Antibody replacements at the surface of bacilliredoxin BH1716

The target was bacilliredoxin BH1716 from Halalkalibacterium halodurans: MSMHYEDYMRQVVEPMRRELTERGFKELLTPEEVEQYMESAEGTTLVVINSVCGCAAGLARPAAVTSLAHDKHPDHLVTVFAGQEKEATAKMREYLAPNPPSSPSMALFKGKELVHFIPREEIEGAEPEALIRRLAMAYNEHCE

The starting antibody Fv had heavy (HC) and light (LC) chains, each numbered sequentially: VH: QVQLQESGPGLVKPSQTLSLTCSFSGFSLSISYGEFGWIRQPSGKGLEWLAYIFSFDATLYNPSLKSRLTISKDTSKNQVSLKITSVTAADTAVYFCARGDELAFDYWGQGTLVTVSS VL: DIQMTQSTSSLSASVGDRVTITCRASQRVSKSLAWYQQKPGKAVKLLIYYISYLQSGVPSRFSGSGSGTDYTLTISSLQQEDFATYFCQQYYSYPLTFGQGTKLEIK

Predicted structure:
Amino acid sequence: MSMHYEDYMRQVVEPMRRELTERGFKELLTPEEVEQYMESAEGTTLVVINSVCGCAAGLARPAAVTSLAHDKHPDHLVTVFAGQEKEATAKMREYLAPNPPSSPSMALFKGKELVHFIPREEIEGAEPEALIRRLAMAYNEHCE
Amino acid sequence: QVQLQESGPGLVKPSQTLSLTCSFSGFSLSISYGEFGWIRQPSGKGLEWLAYIFSFDATLYNPSLKSRLTISKDTSKNQVSLKITSVTAADTAVYFCARGDELAFDYWGQGTLVTVSS
Amino acid sequence: DIQMTQSTSSLSASVGDRVTITCRASQRVSKSLAWYQQKPGKAVKLLIYYISYLQSGVPSRFSGSGSGTDYTLTISSLQQEDFATYFCQQYYSYPLTFGQGTKLEIK
């Protein structure tokens, strides 16, 4: 039996996708899906740039999910998976300019306007509660 | 600043197992949260990727080395290791460890020379 | 496998020159293209990732560009410390592959 890299990685990342999708995030899998969503977006959107990184597993995904219990929260939840859907991720990163590519990362949009961005450097090594509070404060400022 | 340092035997005889370690230092994150790879460079030649280990311990190997490779982490020692079995003269190279970020390598060690010779 | 080709193995230049180093991929690599600098006895240094983004601490005289299969690293005004070997790498597809390197030498 031989195992191709793509098949192996698909199996490995599936639980990481479910951490978000089972909590209401919609995966955007192609650059066309990203563009269609972002160009028609209304209200507020939380975008998670998903990643196989340990700080995504230990911090970014849990914080994003936990933050949704806050009274004010985004209208929409979407995600792209860096390293897996590379073209979709590249398209989403166009909307994050001029922020450098970073994974994991989290972004709050109002329509197409980026209003808060948390790069990997600010996730890696963060206190979990501080990261959740940062998201909640962004929701207070921008969400209804 | 993140620092990586390779350590290896210098000289290995043909058919033996080459064992390399990479020691990591420089900031608060444990190697259990990081991703790492090994890359080698034969004298006067280019870089060849060998292996990659993810934070969740899944591994990828260059298929050209026919499963002679094993990459592993030892979180208690803050080390990443590479083993290459059944070495030949073709395995003579400088060996680098590096930290991965989305499969690019953002921090590298200085490299360690391994010579395979009778 | 995606092959990365740096057709020029050695390039001579003087301090102050504008230098361009090229890399061709056998297939499209989307944005997953990096450039590295190597000096003897030193750790390899990531210069550019995602085609054109500078790694933290890299001088602004370095820049990257390209699309499709053709990519370039440019040094706008060459400094003494820039004499080194430069490698491109694709990280779009498994296995990860590097160009053969371009050695930049003093003229």

Nothing was assayed; every structure and every effect on binding was a model's prediction.

The first mutant was HC Y33->T + LC Y49->L. With the starting design as the baseline, it sharply lowered predicted affinity. HC T33 still lay against target G54, but leucine at LC framework position 49 lost the tyrosine's packing on target P101 and its hydrogen bond to that backbone. The salt bridge from HC R99 to target E124 also disappeared.

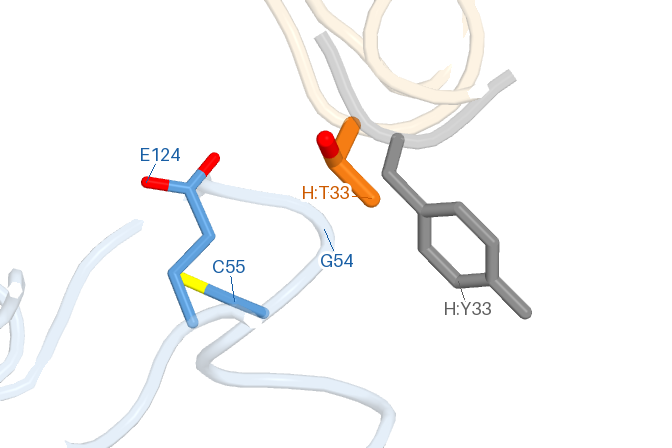
HC Y33->T near target G54, C55 and E124, with the old side chain gray, the new one orange and target residues blue. Throughout, dashed lines are the polar contacts of just the one model drawn; the text counts only contacts that most of the models share.

With LC Y49->L + LC Y92->E, the complex was predicted to be less stable. In CDR-L3, glutamate formed a salt bridge with target K86 but gave up the tyrosine's packing there and its contacts with target E87. LC L49 again let go of target P101, making it a suspect in both mutants.

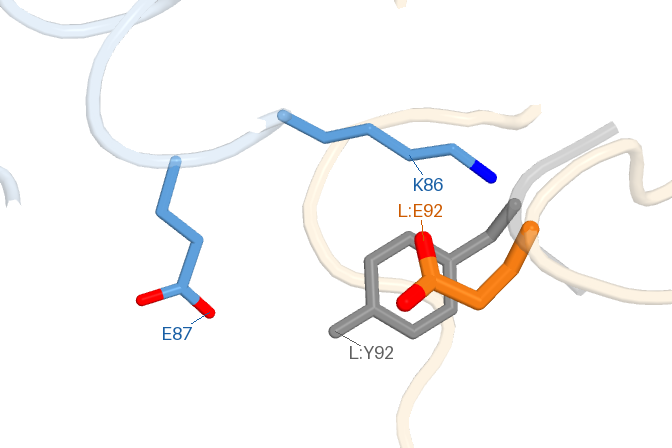
LC Y92->E beside target K86 and E87.

For HC L29->F + LC Y94->W, predicted affinity rose slightly, and this became the running best. HC F29 lost the leucine's contact with target E124, while LC W94 stayed against target Y5, perhaps offering a broader ring surface. LC R28 also gained a salt bridge to target E87. Neither replacement could be credited alone.

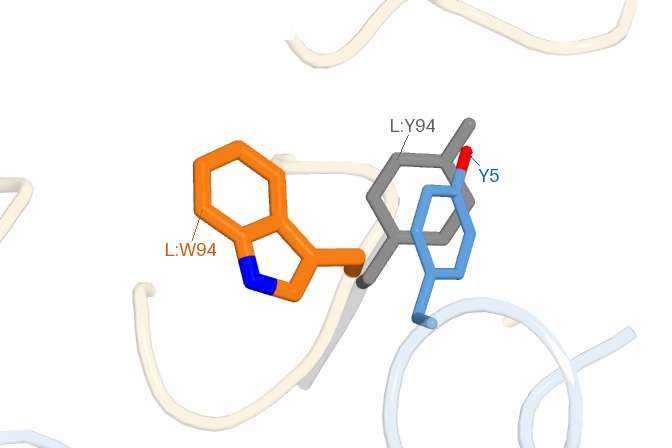
LC Y94->W beside target Y5.

Against that baseline, HC G34->Q + HC F36->V raised predicted affinity, and both were carried forward. In CDR-H1, the glutamine only grazed target E124, and position 36 made no lasting target contact before or after. The contacts did not explain the gain.

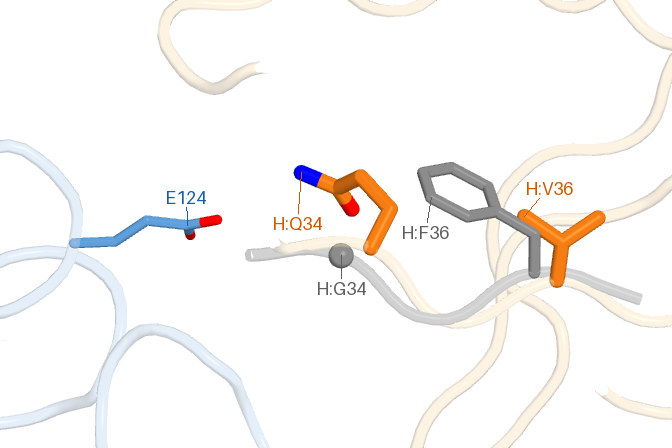
HC G34->Q + HC F36->V, shown with target E124.

With LC S30->G + LC K31->Y, the modelled complex was about as stable as before, and the running best stood. In CDR-L1, glycine gave up faint contacts with target K86, E87 and A90, while tyrosine rested on that alanine as lysine had. Either side chain apparently could cover its small methyl group.

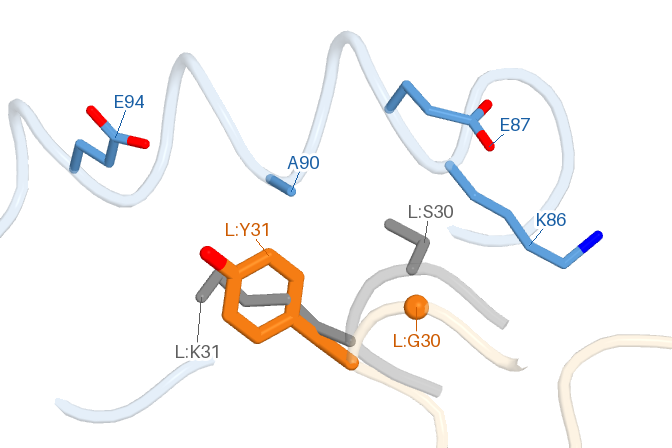
LC S30->G + LC K31->Y near target K86, E87, A90 and E94.

For LC W94->I + LC P95->M, predicted affinity fell. Isoleucine still packed against target Y5, while methionine lost the proline's glancing contact with it. An aromatic partner may have suited that tyrosine better, or proline may have held CDR-L3 in shape.

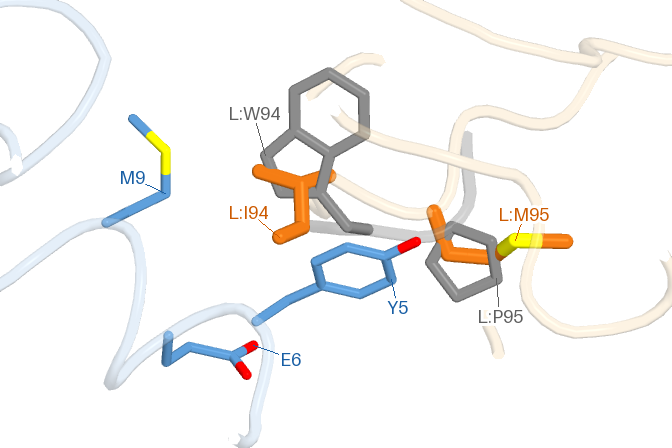
LC W94->I + LC P95->M near target Y5, E6 and M9.

Compared with the running best, HC E35->D + LC K31->Y greatly lowered predicted affinity. The shorter acid in CDR-H1 lost slight contacts with target V52 and C53, and LC Y31 stayed on target A90. Elsewhere, LC Y50 lost its hydrogen bond to target R93, and LC Y92 released target E87. LC Y31 had been tolerated earlier, so the aspartate or the pairing seemed responsible.

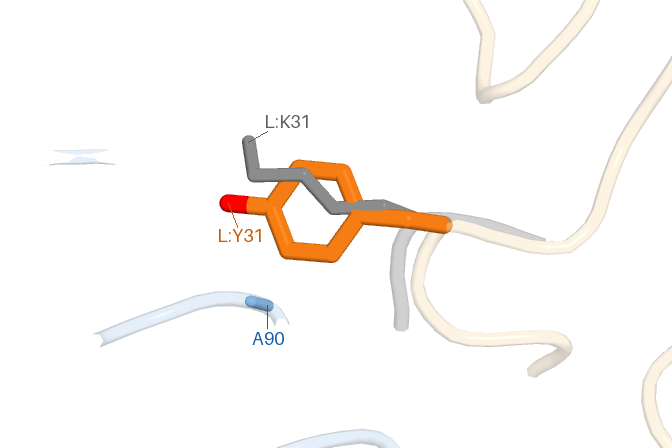
LC K31->Y beside target A90.

When the binder acquired HC E35->D + HC F56->N + HC D57->G + LC S30->G, the computed complex was less stable. HC F56, in CDR-H2, had covered a hydrophobic patch of target V12, M16 and V52; the smaller, polar asparagine only brushed the first two. HC D35 scarcely reached target V52, and neither glycine held a contact.

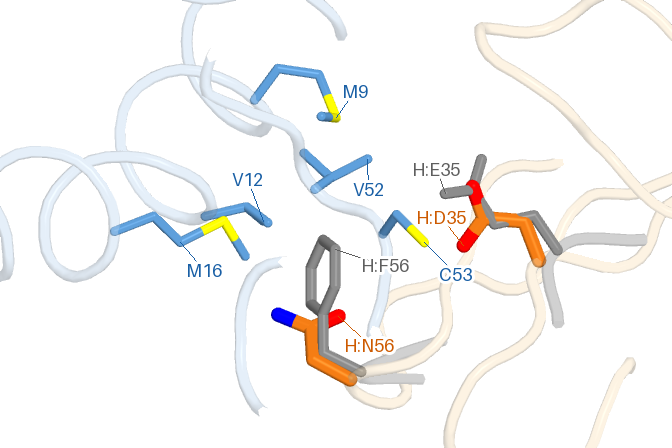
HC E35->D + HC F56->N near target M9, V12, M16, V52 and C53.

For HC E35->D + HC F56->N alone, predicted affinity also fell below the running best, so the drop did not require the glycines. The hydrophobic packing thinned again, a plausible cost, although HC T59 gained a backbone hydrogen bond to target Y8 and HC L60 reached target M9.

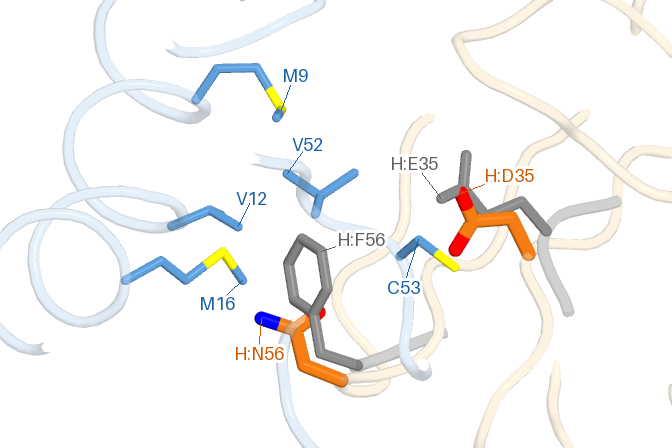
HC E35->D + HC F56->N, shown with target V12, M16, V52 and C53.

With the running best as the baseline, HC F29->L + HC Q34->G + LC K31->Y + LC W94->Y kept predicted affinity about level and was not carried forward. HC F29 had by now settled against target E124 and G125; leucine lost those contacts, and both it and HC G34 only grazed target G54. HC S32 picked up target E124, perhaps compensating, while LC Y31 and LC Y94 still covered target A90 and Y5. Undoing three earlier replacements cost little, which hinted that the retained HC V36 mattered, without isolating it.

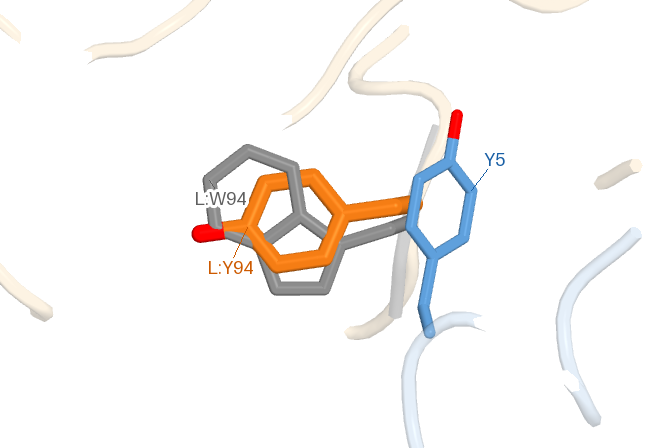
LC W94->Y beside target Y5.

With HC E35->D + HC F56->N + LC K31->Y + LC Y91->L, the complex was predicted to be more stable, and all four entered the running best. HC D35 and HC N56 made only marginal contacts, LC Y31 lay on target A90, and LC L91 skimmed target K86 as tyrosine had. HC Q34 gained a hydrogen bond to target E124.

So a pair that had twice fared badly did well in different company, and HC F56 was dispensable here. Only LC L91 was new, and a smaller residue there may have let the loops settle differently, but no mutant isolated it and its contacts offered no explanation.

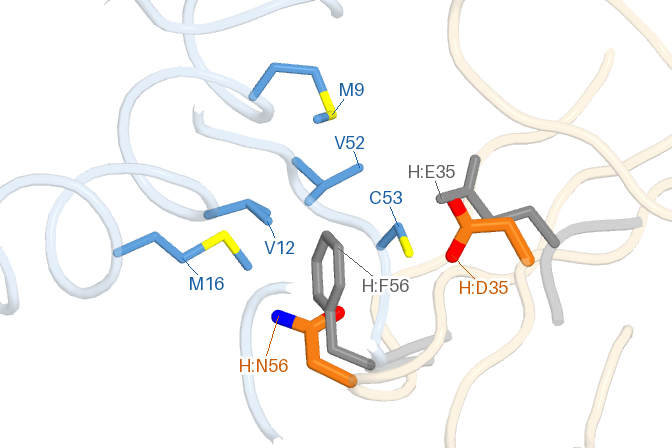
HC E35->D + HC F56->N beside target M9, V12, M16, V52 and C53.

For HC S32->N + HC Y33->S + LC S32->D + LC L91->Q, predicted affinity stayed roughly level, and the running best was unchanged. HC N32 brushed target G54 as serine had. HC S33 still packed against that glycine but lost a backbone hydrogen bond to it and the tyrosine's reach to target C55 and L59. Meanwhile, target K86 gained a salt bridge from LC D32 and a hydrogen bond from the backbone of LC Q91. The gains and losses may have cancelled.

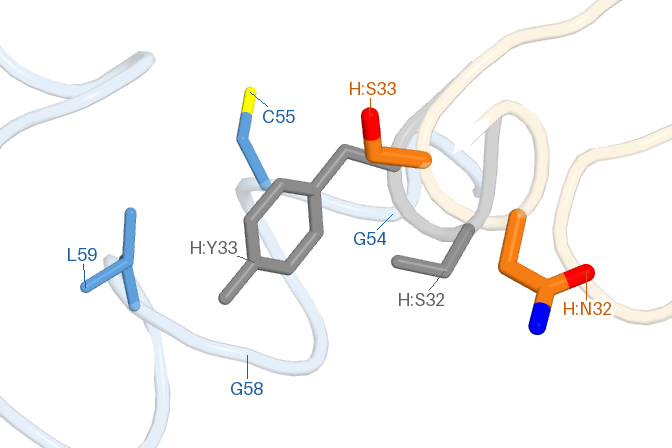
HC S32->N + HC Y33->S near target G54, C55, G58 and L59.

Against the same baseline, HC A58->N + HC R99->D + HC E102->W + LC Y53->F sharply lowered predicted affinity. In CDR-H3, reversing the charge at position 99 removed the salt bridge to target E124. HC W102 packed against target M9, V52 and G83 but lost the glutamate's salt bridge to target R93 and hydrogen bond to target S103. HC N58 added a hydrogen bond to target Y8, and LC F53 stayed on target P100 and P101, so the lost CDR-H3 pairings were the likelier cause.

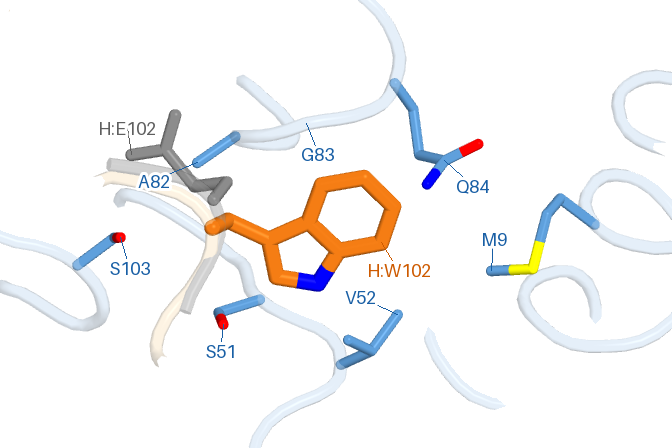
HC E102->W among target M9, V52, A82, G83 and S103.

With HC E102->D + LC W94->F, the modelled complex was about as stable as the running best, and neither replacement was kept. Aspartate held on to target A82, G83 and S103 without the salt bridge to target R93, suggesting that this bridge was not essential. Phenylalanine kept an aromatic ring against target Y5.

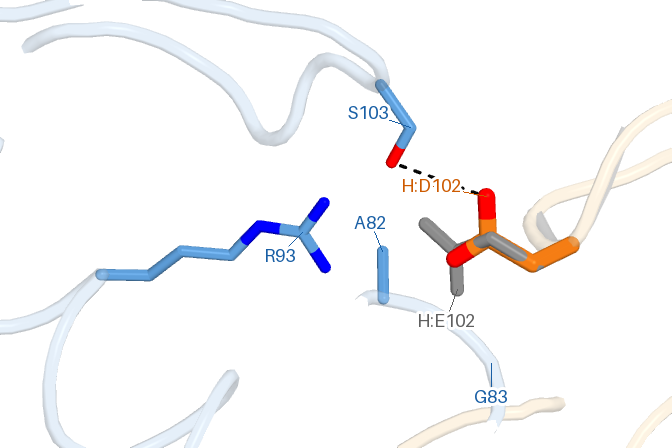
HC E102->D near target A82, G83, R93 and S103.

The overall best was the eleventh mutant, predicted to bind far better than the start. It carried HC L29->F + HC G34->Q + HC E35->D + HC F36->V + HC F56->N + LC K31->Y + LC Y91->L + LC Y94->W.

Its sequences were: VH: QVQLQESGPGLVKPSQTLSLTCSFSGFSFSISYQDVGWIRQPSGKGLEWLAYIFSNDATLYNPSLKSRLTISKDTSKNQVSLKITSVTAADTAVYFCARGDELAFDYWGQGTLVTVSS VL: DIQMTQSTSSLSASVGDRVTITCRASQRVSYSLAWYQQKPGKAVKLLIYYISYLQSGVPSRFSGSGSGTDYTLTISSLQQEDFATYFCQQLYSWPLTFGQGTKLEIK

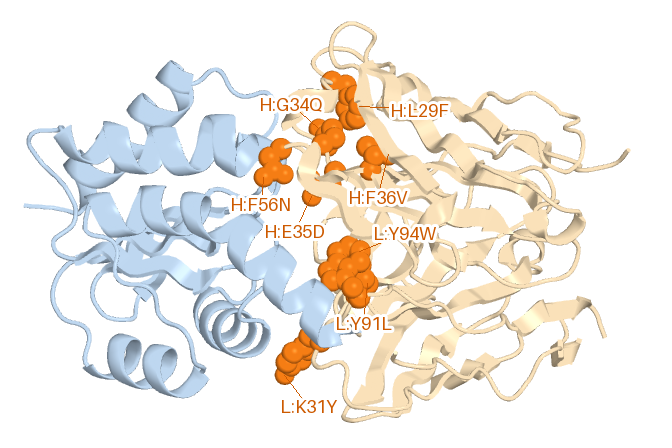
The whole final complex, with the target pale blue, the binder pale orange and side chains that differ from the start as orange spheres.

Taken together, the predictions favored a CDR-H3 with complementary charges: HC R99 facing target E124, HC D101 facing target R120, and an acid at HC 102 beside target S103. Around it they favored aromatic rings, at LC 49 and 53 against the target's P100 and P101 loop and at LC 94 against target Y5. HC F54, S55 and L60 and LC Y50 also carried the interface, though they were never varied. HC V36 and LC L91 accompanied the clearest predicted gains, but only within combinations. The changes to avoid, each seen alongside others, were leucine at LC 49, glutamate at LC 92, losing the ring and proline at LC 94 and 95, and reversing or removing the CDR-H3 charges. HC D35 and HC N56 were favored only together with LC Y31 and LC L91.